Mutating a minibinder against ferrochelatase

The target is ferrochelatase from Bacillales.

Target sequence: MNTLVMHASGGGAVHAEVAALLEGQNVRHIALDSWHTDENIVTVYADRVSRAFSWLPITVQNDSHVLFTVHSQPIDPEKNAEYVAQFEQLAQAIVKKAGIENFHITYRSSGGKANWLAPDVKDKIKELHAAGATGFVTCELLALSADVESYSEVGKECQDVCKELNVPFSVAEFPSDSFDTVVALAELVKKNI

Starting minibinder sequence: SSSDQEAAITLIVLLMRNYMKIMKKIKDEEDDDGDDSDFKRRIYKIFARRQMSLIMRLMRALQ

The predicted pose of the binder on its target:
């Protein structure tokens, strides 16, 4: 696990591993599963997306689009239907709170392979620009902290595409260690005690 | 309470394991002579610092 994950398929394996490590010890393990629609977490992301959107020039904002992104996987409905559903549920909750109309579900790190969850975020940017979009925001979901690959793909590589297309681009910050994120996690733990 | 502290400990174990993975990536970049290794190592150090900051702030908030 590279980051703290909020969806069931990513969290379940980690919780089982922790439970095994704690076996025989005088420690109560409380697993936090499927917290991707927690209201405080949704608010953290809505704030990050709104901030990123506000950095776009005001003249392009009406036709600008938000691209939510998670790591792609080989298509396997038995293994990743819940992953996709939870990703989409979080995205829907964020846009409802932020009042965003133009948004899309995208993926990264497929390496262009067939039968992986699609579309790739960079391909979607090109498609939307061809259809008239004037600016873009990327927002990585389901992980609270970046890694080098997500930082590069949803930031640098998308910025390079937008630079070539001559349109503005902004990347939503990961929640990371911000005060609102700490409060959200603390409240989530307290709800489950 | 001790119940709050124990629950915080299990979440902190998960966060600490993630921190250790970041530190391993920093070590792997120290062993790499590639042109981008210093850049990647600096980025991973930032992630490590933020991960530890999250852990410490969460521990305080749960006390």
């Amino acid at each position: 696990m590279n980051t703290l994950v909020m969806h069931a398929s990513g969290g379940g394996a980690v919780h089982a591993e922790v439970a095994a490590l704690l076996e025989g010890q005088n420690v109560r393990h409380i697993a936090l599963d499927s917290w991707h629609t927690d209201e405080n977490i949704v608010t953290v992301y809505a704030d990050r997306v709104s901030r990123a959107f506000s950095w776009l020039p005001i003249t392009v904002q009406n036709d600008s689009h938000v691209l939510f992104t998670v790591h792609s996987q080989p298509i396997d409905p038995e293994k990743n239907a819940e992953y996709v559903a939870q990703f989409e549920q979080l995205a829907q909750a964020i846009v409802k709170k932020a009042g965003i109309e133009n948004f899309h579900i995208t993926y990264r790190s497929s390496g262009g392979k067939a039968n992986w969850l699609a579309p790739d975020v960079k391909d979607k940017i090109k498609e939307l620009h061809a259809a008239g979009a004037t600016g873009f925001v990327t927002c990585e979901l389901l992980a609270l902290s970046a890694d080098v690959e997500s930082y590069s793909e949803v930031g640098k590589e998308c910025q390079d595409v937008c630079k070539e297309l001559n349109v503005p681009f902004s990347v939503a910050e990961f929640p990371s260690d911000s005060f609102d994120t700490v409060v959200a996690l603390a409240e989530l733990v307290k709800k489950n005690i | 309470s001790s119940s709050d502290q124990e629950a915080a400990i299990t979440l902190i174990v998960l966060l600490m394991r993630n921190y250790m993975k970041i530190m391993k990536k920093i070590k792997d970049e120290e062993d790499d002579d590639g042109d981008d290794s210093d850049f990647k190592r600096r980025i991973y150090k930032i992630f490590a610092r933020r991960q530890m900051s999250l852990i410490m702030r969460l521990m305080r908030a749960l006390q």

All structures here are computer models, and the effects on binding are predicted from them rather than measured.

Trial 1 is R17N, in the binder's first helix, and its predicted effect on binding is essentially null. In the starting design, which serves as the first reference, the arginine forms a salt bridge with target E17. Asparagine is shorter and neutral, but its amide still hydrogen bonds to that glutamate. The charge pairing appears to add little, and R17 stays.

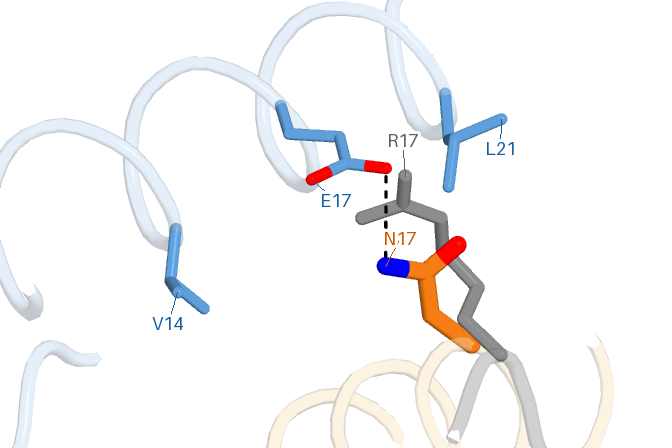
Close-up of R17N near target V14, E17 and L21, with the old side chain in gray, the new one in orange and the target's residues in blue. Each close-up shows one of several predicted models, with close polar atoms joined by dashes; the text follows the consensus of the predictions, so the two can differ.

In trial 2 it is R17S that is evaluated, and the resulting binder is predicted to be about as tight as the reference. Serine gives up the salt bridge and only grazes target E17. This suggests that the hydrogen bond was not what sustained the asparagine variant, and that the design depends little on either contact. The arginine is retained.

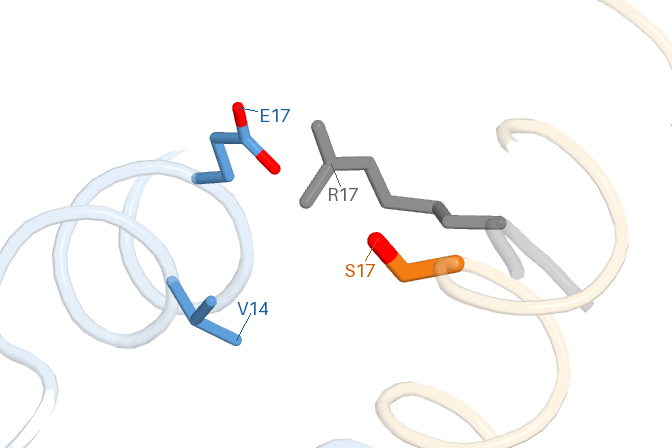
R17S shown with target V14 and E17.

Following L11W in trial 3, the binder is expected to bind about as strongly as before. The leucine, in the first helix, makes only glancing contact with target L32 and V189. Tryptophan packs against both and extends to target L4, W35, L185 and L188, while binder L14 also reaches target L4. This hydrophobic patch can accommodate a large ring, but the contacts do not explain why covering more of it brings no gain. L11 stays.

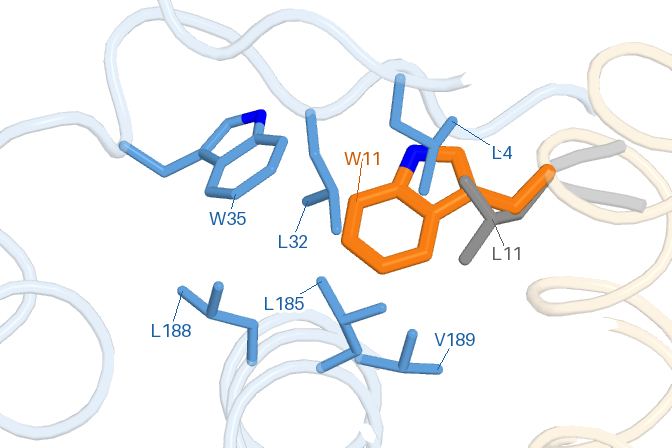
L11W among target L4, L32, W35, L185, L188 and V189.

Once Y44L is made in trial 4, the modelled interaction is more or less preserved. Tyrosine, in the binder's second helix, rests on target V148, and leucine does the same. A nonpolar surface seems sufficient against this valine, with no need for the ring or its hydroxyl. The reference is unchanged.

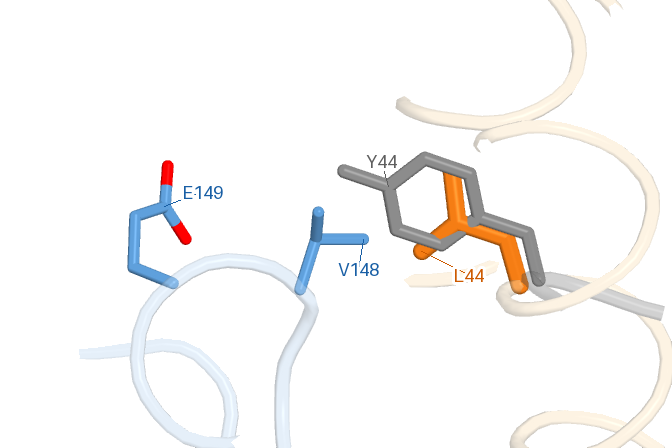
Y44L beside target V148 and E149.

For A61E in trial 5, the computed effect on binding is negligible. The alanine, near the end of the second helix, lies at the fringe of target V182, A186 and K190. Glutamate packs on V182 and A186, presumably through its methylene groups, but forms no salt bridge with the lysine. The mutation is not carried forward.

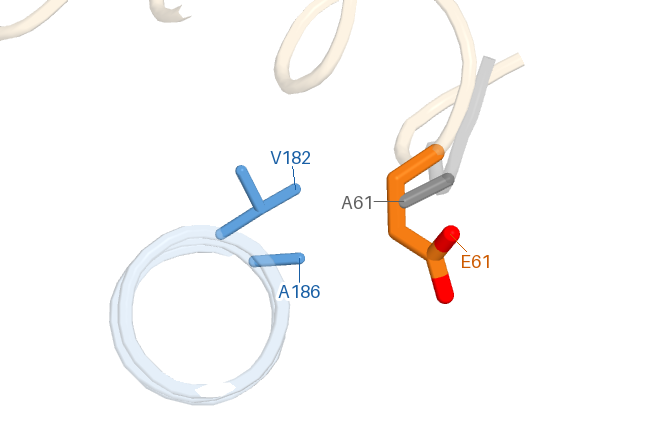
A61E next to target V182 and A186.

Trial 6 evaluates Y44W, and the result is a binder whose predicted affinity roughly matches the reference. Tryptophan keeps the tyrosine's contact with target V148 and adds D147, while binder A7 loses its packing on target I193. With leucine, tyrosine and tryptophan performing alike, position 44 looks tolerant of different large hydrophobic shapes. Y44 remains.

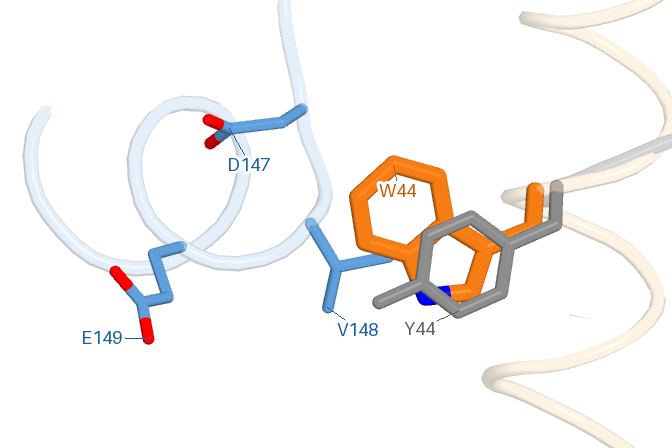
Y44W with target D147, V148 and E149.

After L15F in trial 7, predicted binding is about as strong as it was. The leucine, in the first helix, has no consistent contact with the target, whereas phenylalanine reaches target L4 and L185. The tryptophan at binder position 11 touched these residues too, and again extra aromatic packing there brings no clear benefit. The starting design is still the reference.

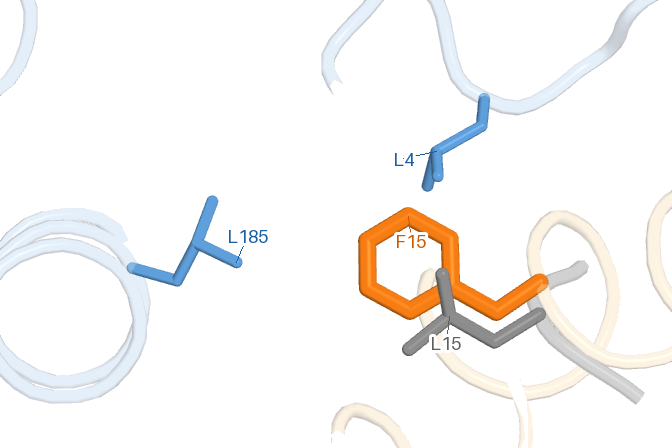
L15F alongside target L4 and L185.

With E6K made in trial 8, the modelled interaction is strengthened. Position 6 lies in the loop leading into the binder's short strand, where glutamate only brushes target N26, V27 and R28. With lysine, the main chain hydrogen bonds to the main chain of R28, on a target strand. Such a bond does not use the side chain, and simple charge pairing would favor glutamate beside an arginine, so the contacts leave the preference unexplained. The substitution may let the loop settle differently. E6K is carried into the new reference.

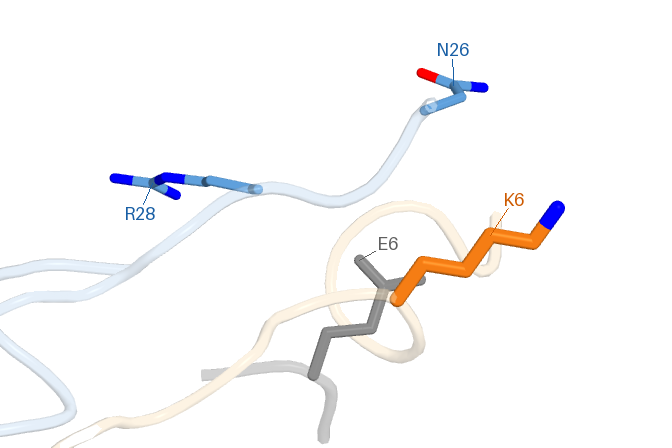
E6K near target N26 and R28.

Trial 9 combines A8S, L11F, N18R and L54I, and their predicted effect on binding is strongly unfavorable. In the reference, A8 in the binder's strand packs on target L22 and shares backbone hydrogen bonds with R28 and I30. In the first helix, binder L11 rests on target L185, and binder N18 packs on target N2 and hydrogen bonds to the backbone of T3. In the second helix, binder L54 lies against target D177 and L185.

The variant cannot be placed reliably on the target, so its contacts are unknown. A polar serine beside a leucine, a long charged arginine, or altered shapes against target L185 could each interfere, but no single mutation can be blamed. All four are dropped.

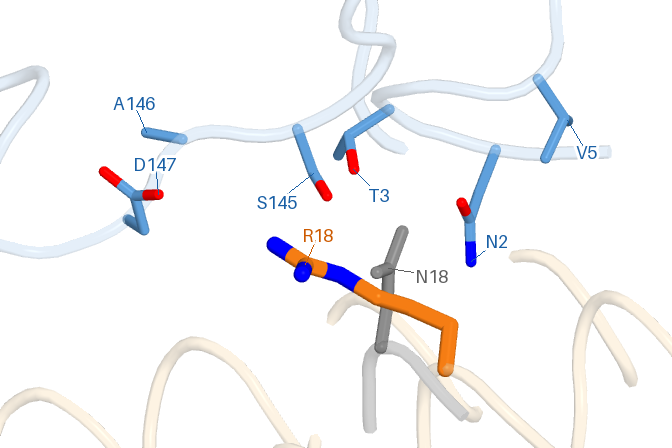
N18R with target N2, T3, V5, S145, A146 and D147.

In trial 10 the mutation under evaluation is L11V, and it yields a much looser binder than the reference, by prediction. Leucine packs on target L185, while valine contacts L32 and V189 instead. Other contacts shift too. Binder T10 loses its packing on target H15 and trades a hydrogen bond with H29 for simple packing, binder Q51 loses its hydrogen bond to target S145, and binder I43 picks up target Y151.

Since tryptophan was tolerated here in the starting design, a plausible reading is that position 11 needs enough reach to seat the binder properly. Valine is short, and its beta branching is also less suited to a helix. The leucine is kept.

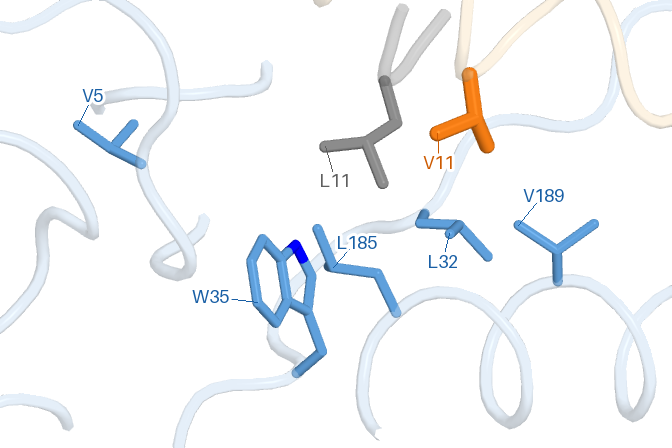
L11V among target V5, L32, W35, L185 and V189.

Following K6M in trial 11, the binder is predicted to hold the target about as strongly as before. Methionine makes only faint contact with target V27 and R28, and the backbone hydrogen bond to R28 is gone. Neither that bond nor the positive charge therefore seems essential, and the earlier gain may have come mainly from removing glutamate. K6 stays in the reference.

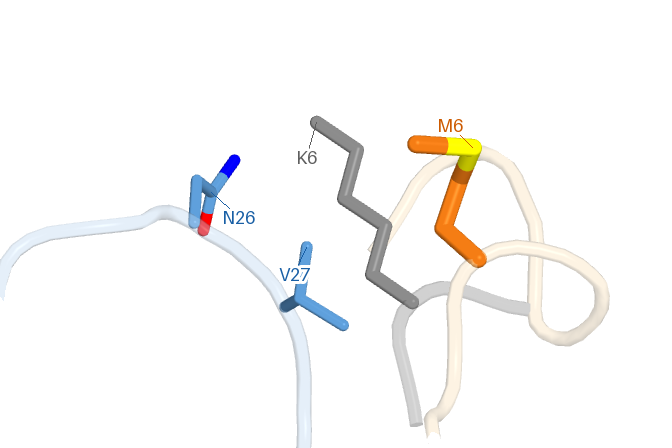
K6M beside target N26 and V27.

Once T10E is introduced in trial 12, the computed interaction grows stronger. Threonine, at the start of the first helix, packs on target V14 and H15, hydrogen bonds to H29 and pairs its backbone with I30. Glutamate keeps the backbone pairing, hydrogen bonds to both H15 and H29, and packs on H15 and A31. Elsewhere, binder L11 gains target V189 and binder L14 gains target M1, while binder R17 loses target V14.

The likely advantage is that a longer side chain ending in a carboxylate can accept hydrogen bonds from both histidines. T10E joins E6K in the reference.

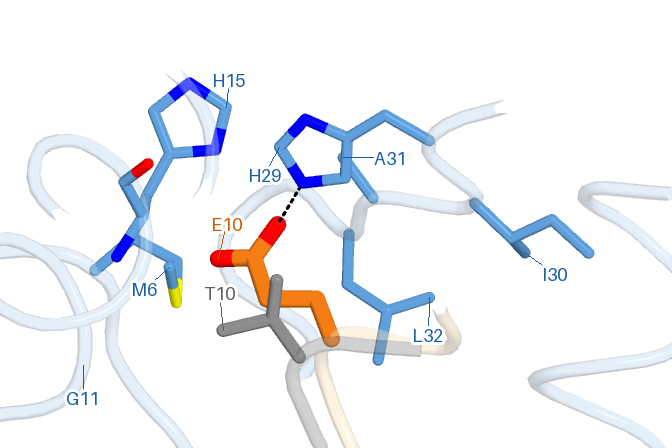
T10E with target H15 and H29 and the surrounding M6, G11, I30, A31 and L32.

Trial 13 brings together A8V, N18V, F39W and F47L, and their predicted effect on binding is favorable. At position 8, valine keeps alanine's backbone bonds to target R28 and I30 and extends its packing from L22 to V27 as well. Valine generally suits strands and offers more nonpolar surface. At binder position 18, valine rests on target M1 just as asparagine did.

In the second helix, F39 had no lasting target contact, but tryptophan reaches target V148. Binder F47 lay on target A146, D147 and V148, whereas leucine lies on A146 and Y151. Binder I43 also gains Y151, and binder L14 loses M1. A better hydrophobic fit at the strand or around target V148 could account for the gain, though the individual contributions cannot be separated. All four mutations enter the reference.

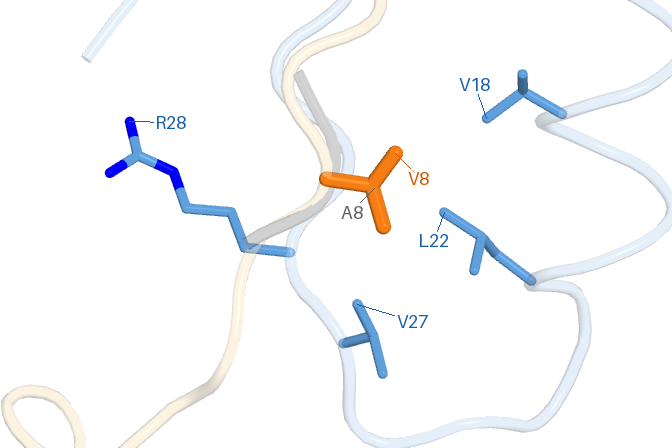
A8V with target V18, L22, V27 and R28.

Trial 14 looks at R50K, and the resulting binder is expected to be roughly as tight as the reference. Both residues pack against target D177 from the second helix without forming a salt bridge, so one long basic side chain seems to stand in for the other. Binder Q5 gains a contact with target N26, to no evident effect. R50 is retained.

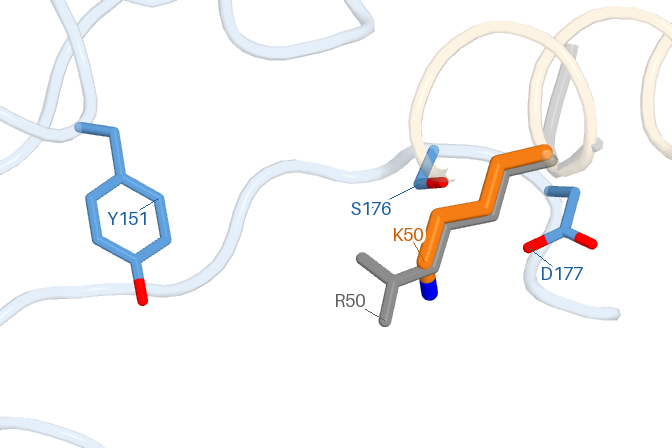
R50K near target Y151, S176 and D177.

After K25R in trial 15, the binder's modelled affinity is little changed. Lysine, in the first helix, has no stable target contact, and arginine reaches target M1. A contact with the end of a chain, which is often mobile, may simply be worth little. The mutation is set aside.

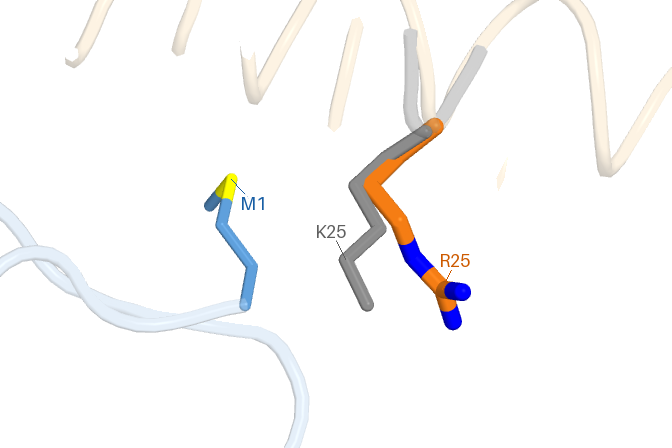
K25R beside target M1.

Once I9V, L11R, L58Q and L62I are made in trial 16, the predicted interaction is severely undermined. In the reference, I9 in the binder's strand packs on target I30 and V189, and binder L11 on target L32, L185 and V189. From the second helix, binder L58 covers target L185 and A186, and binder L62 covers A186, V189 and K190.

No dependable bound arrangement emerges for the variant. Arginine and glutamine would bring charged and polar groups onto a largely nonpolar surface, which is a likely cost, and the other two mutations shorten or reshape side chains on the same patch. Their separate effects are unknown, and none is kept.

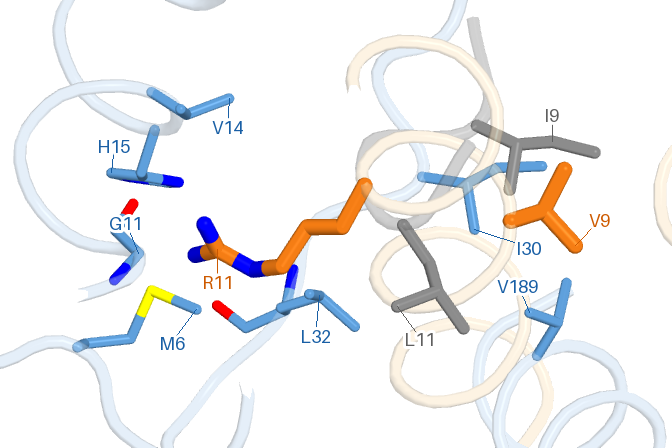
L11R and I9V, with the variant laid onto the earlier design's pose, near target M6, G11, V14, H15, I30, L32 and V189.

The best design is the reference from trial 13, carrying E6K, A8V, T10E, N18V, F39W and F47L. Its interface is modelled with confidence, and it is predicted to bind far better than the starting design.

Final sequence: SSSDQKAVIELIVLLMRVYMKIMKKIKDEEDDDGDDSDWKRRIYKILARRQMSLIMRLMRALQ

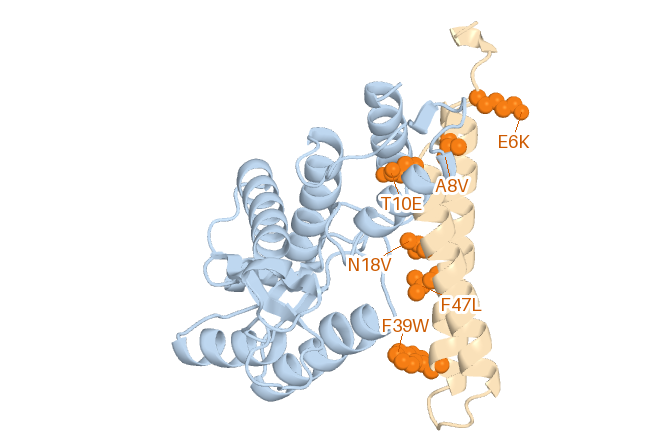
The whole final complex, with the target in pale blue, the binder in pale orange and the side chains that differ from the start as orange spheres.

The predictions favor a binder that pairs its backbone with the target strand at R28 and I30, through binder positions 6, 8 and 10. The clearest side-chain preference is for glutamate at position 10, bridging target H15 and H29. At position 6, lysine or methionine is preferred to glutamate. Valine at position 8, against target L22 and V27, belongs to a favorable combination.

The modelled interface also rests on hydrophobic side chains at binder positions 9, 11, 54, 58 and 62, covering target I30, L32, L185, A186 and V189. Position 11 appears to need a nonpolar residue with at least leucine's reach. Binder W39, I43, Y44 and L47 cover a second patch around target A146, V148 and Y151, with some freedom of shape at position 44. Binder S53 and R57 supply a hydrogen bond and a salt bridge to target D177, though neither was varied.

The predictions argue against valine at binder position 11 and, less directly, against polar or charged residues on the surface around target L185 and V189. They offer no clear reward for extra aromatic bulk at binder positions 11, 15 and 44, or for the substitutions tried at 17, 25, 50 and 61.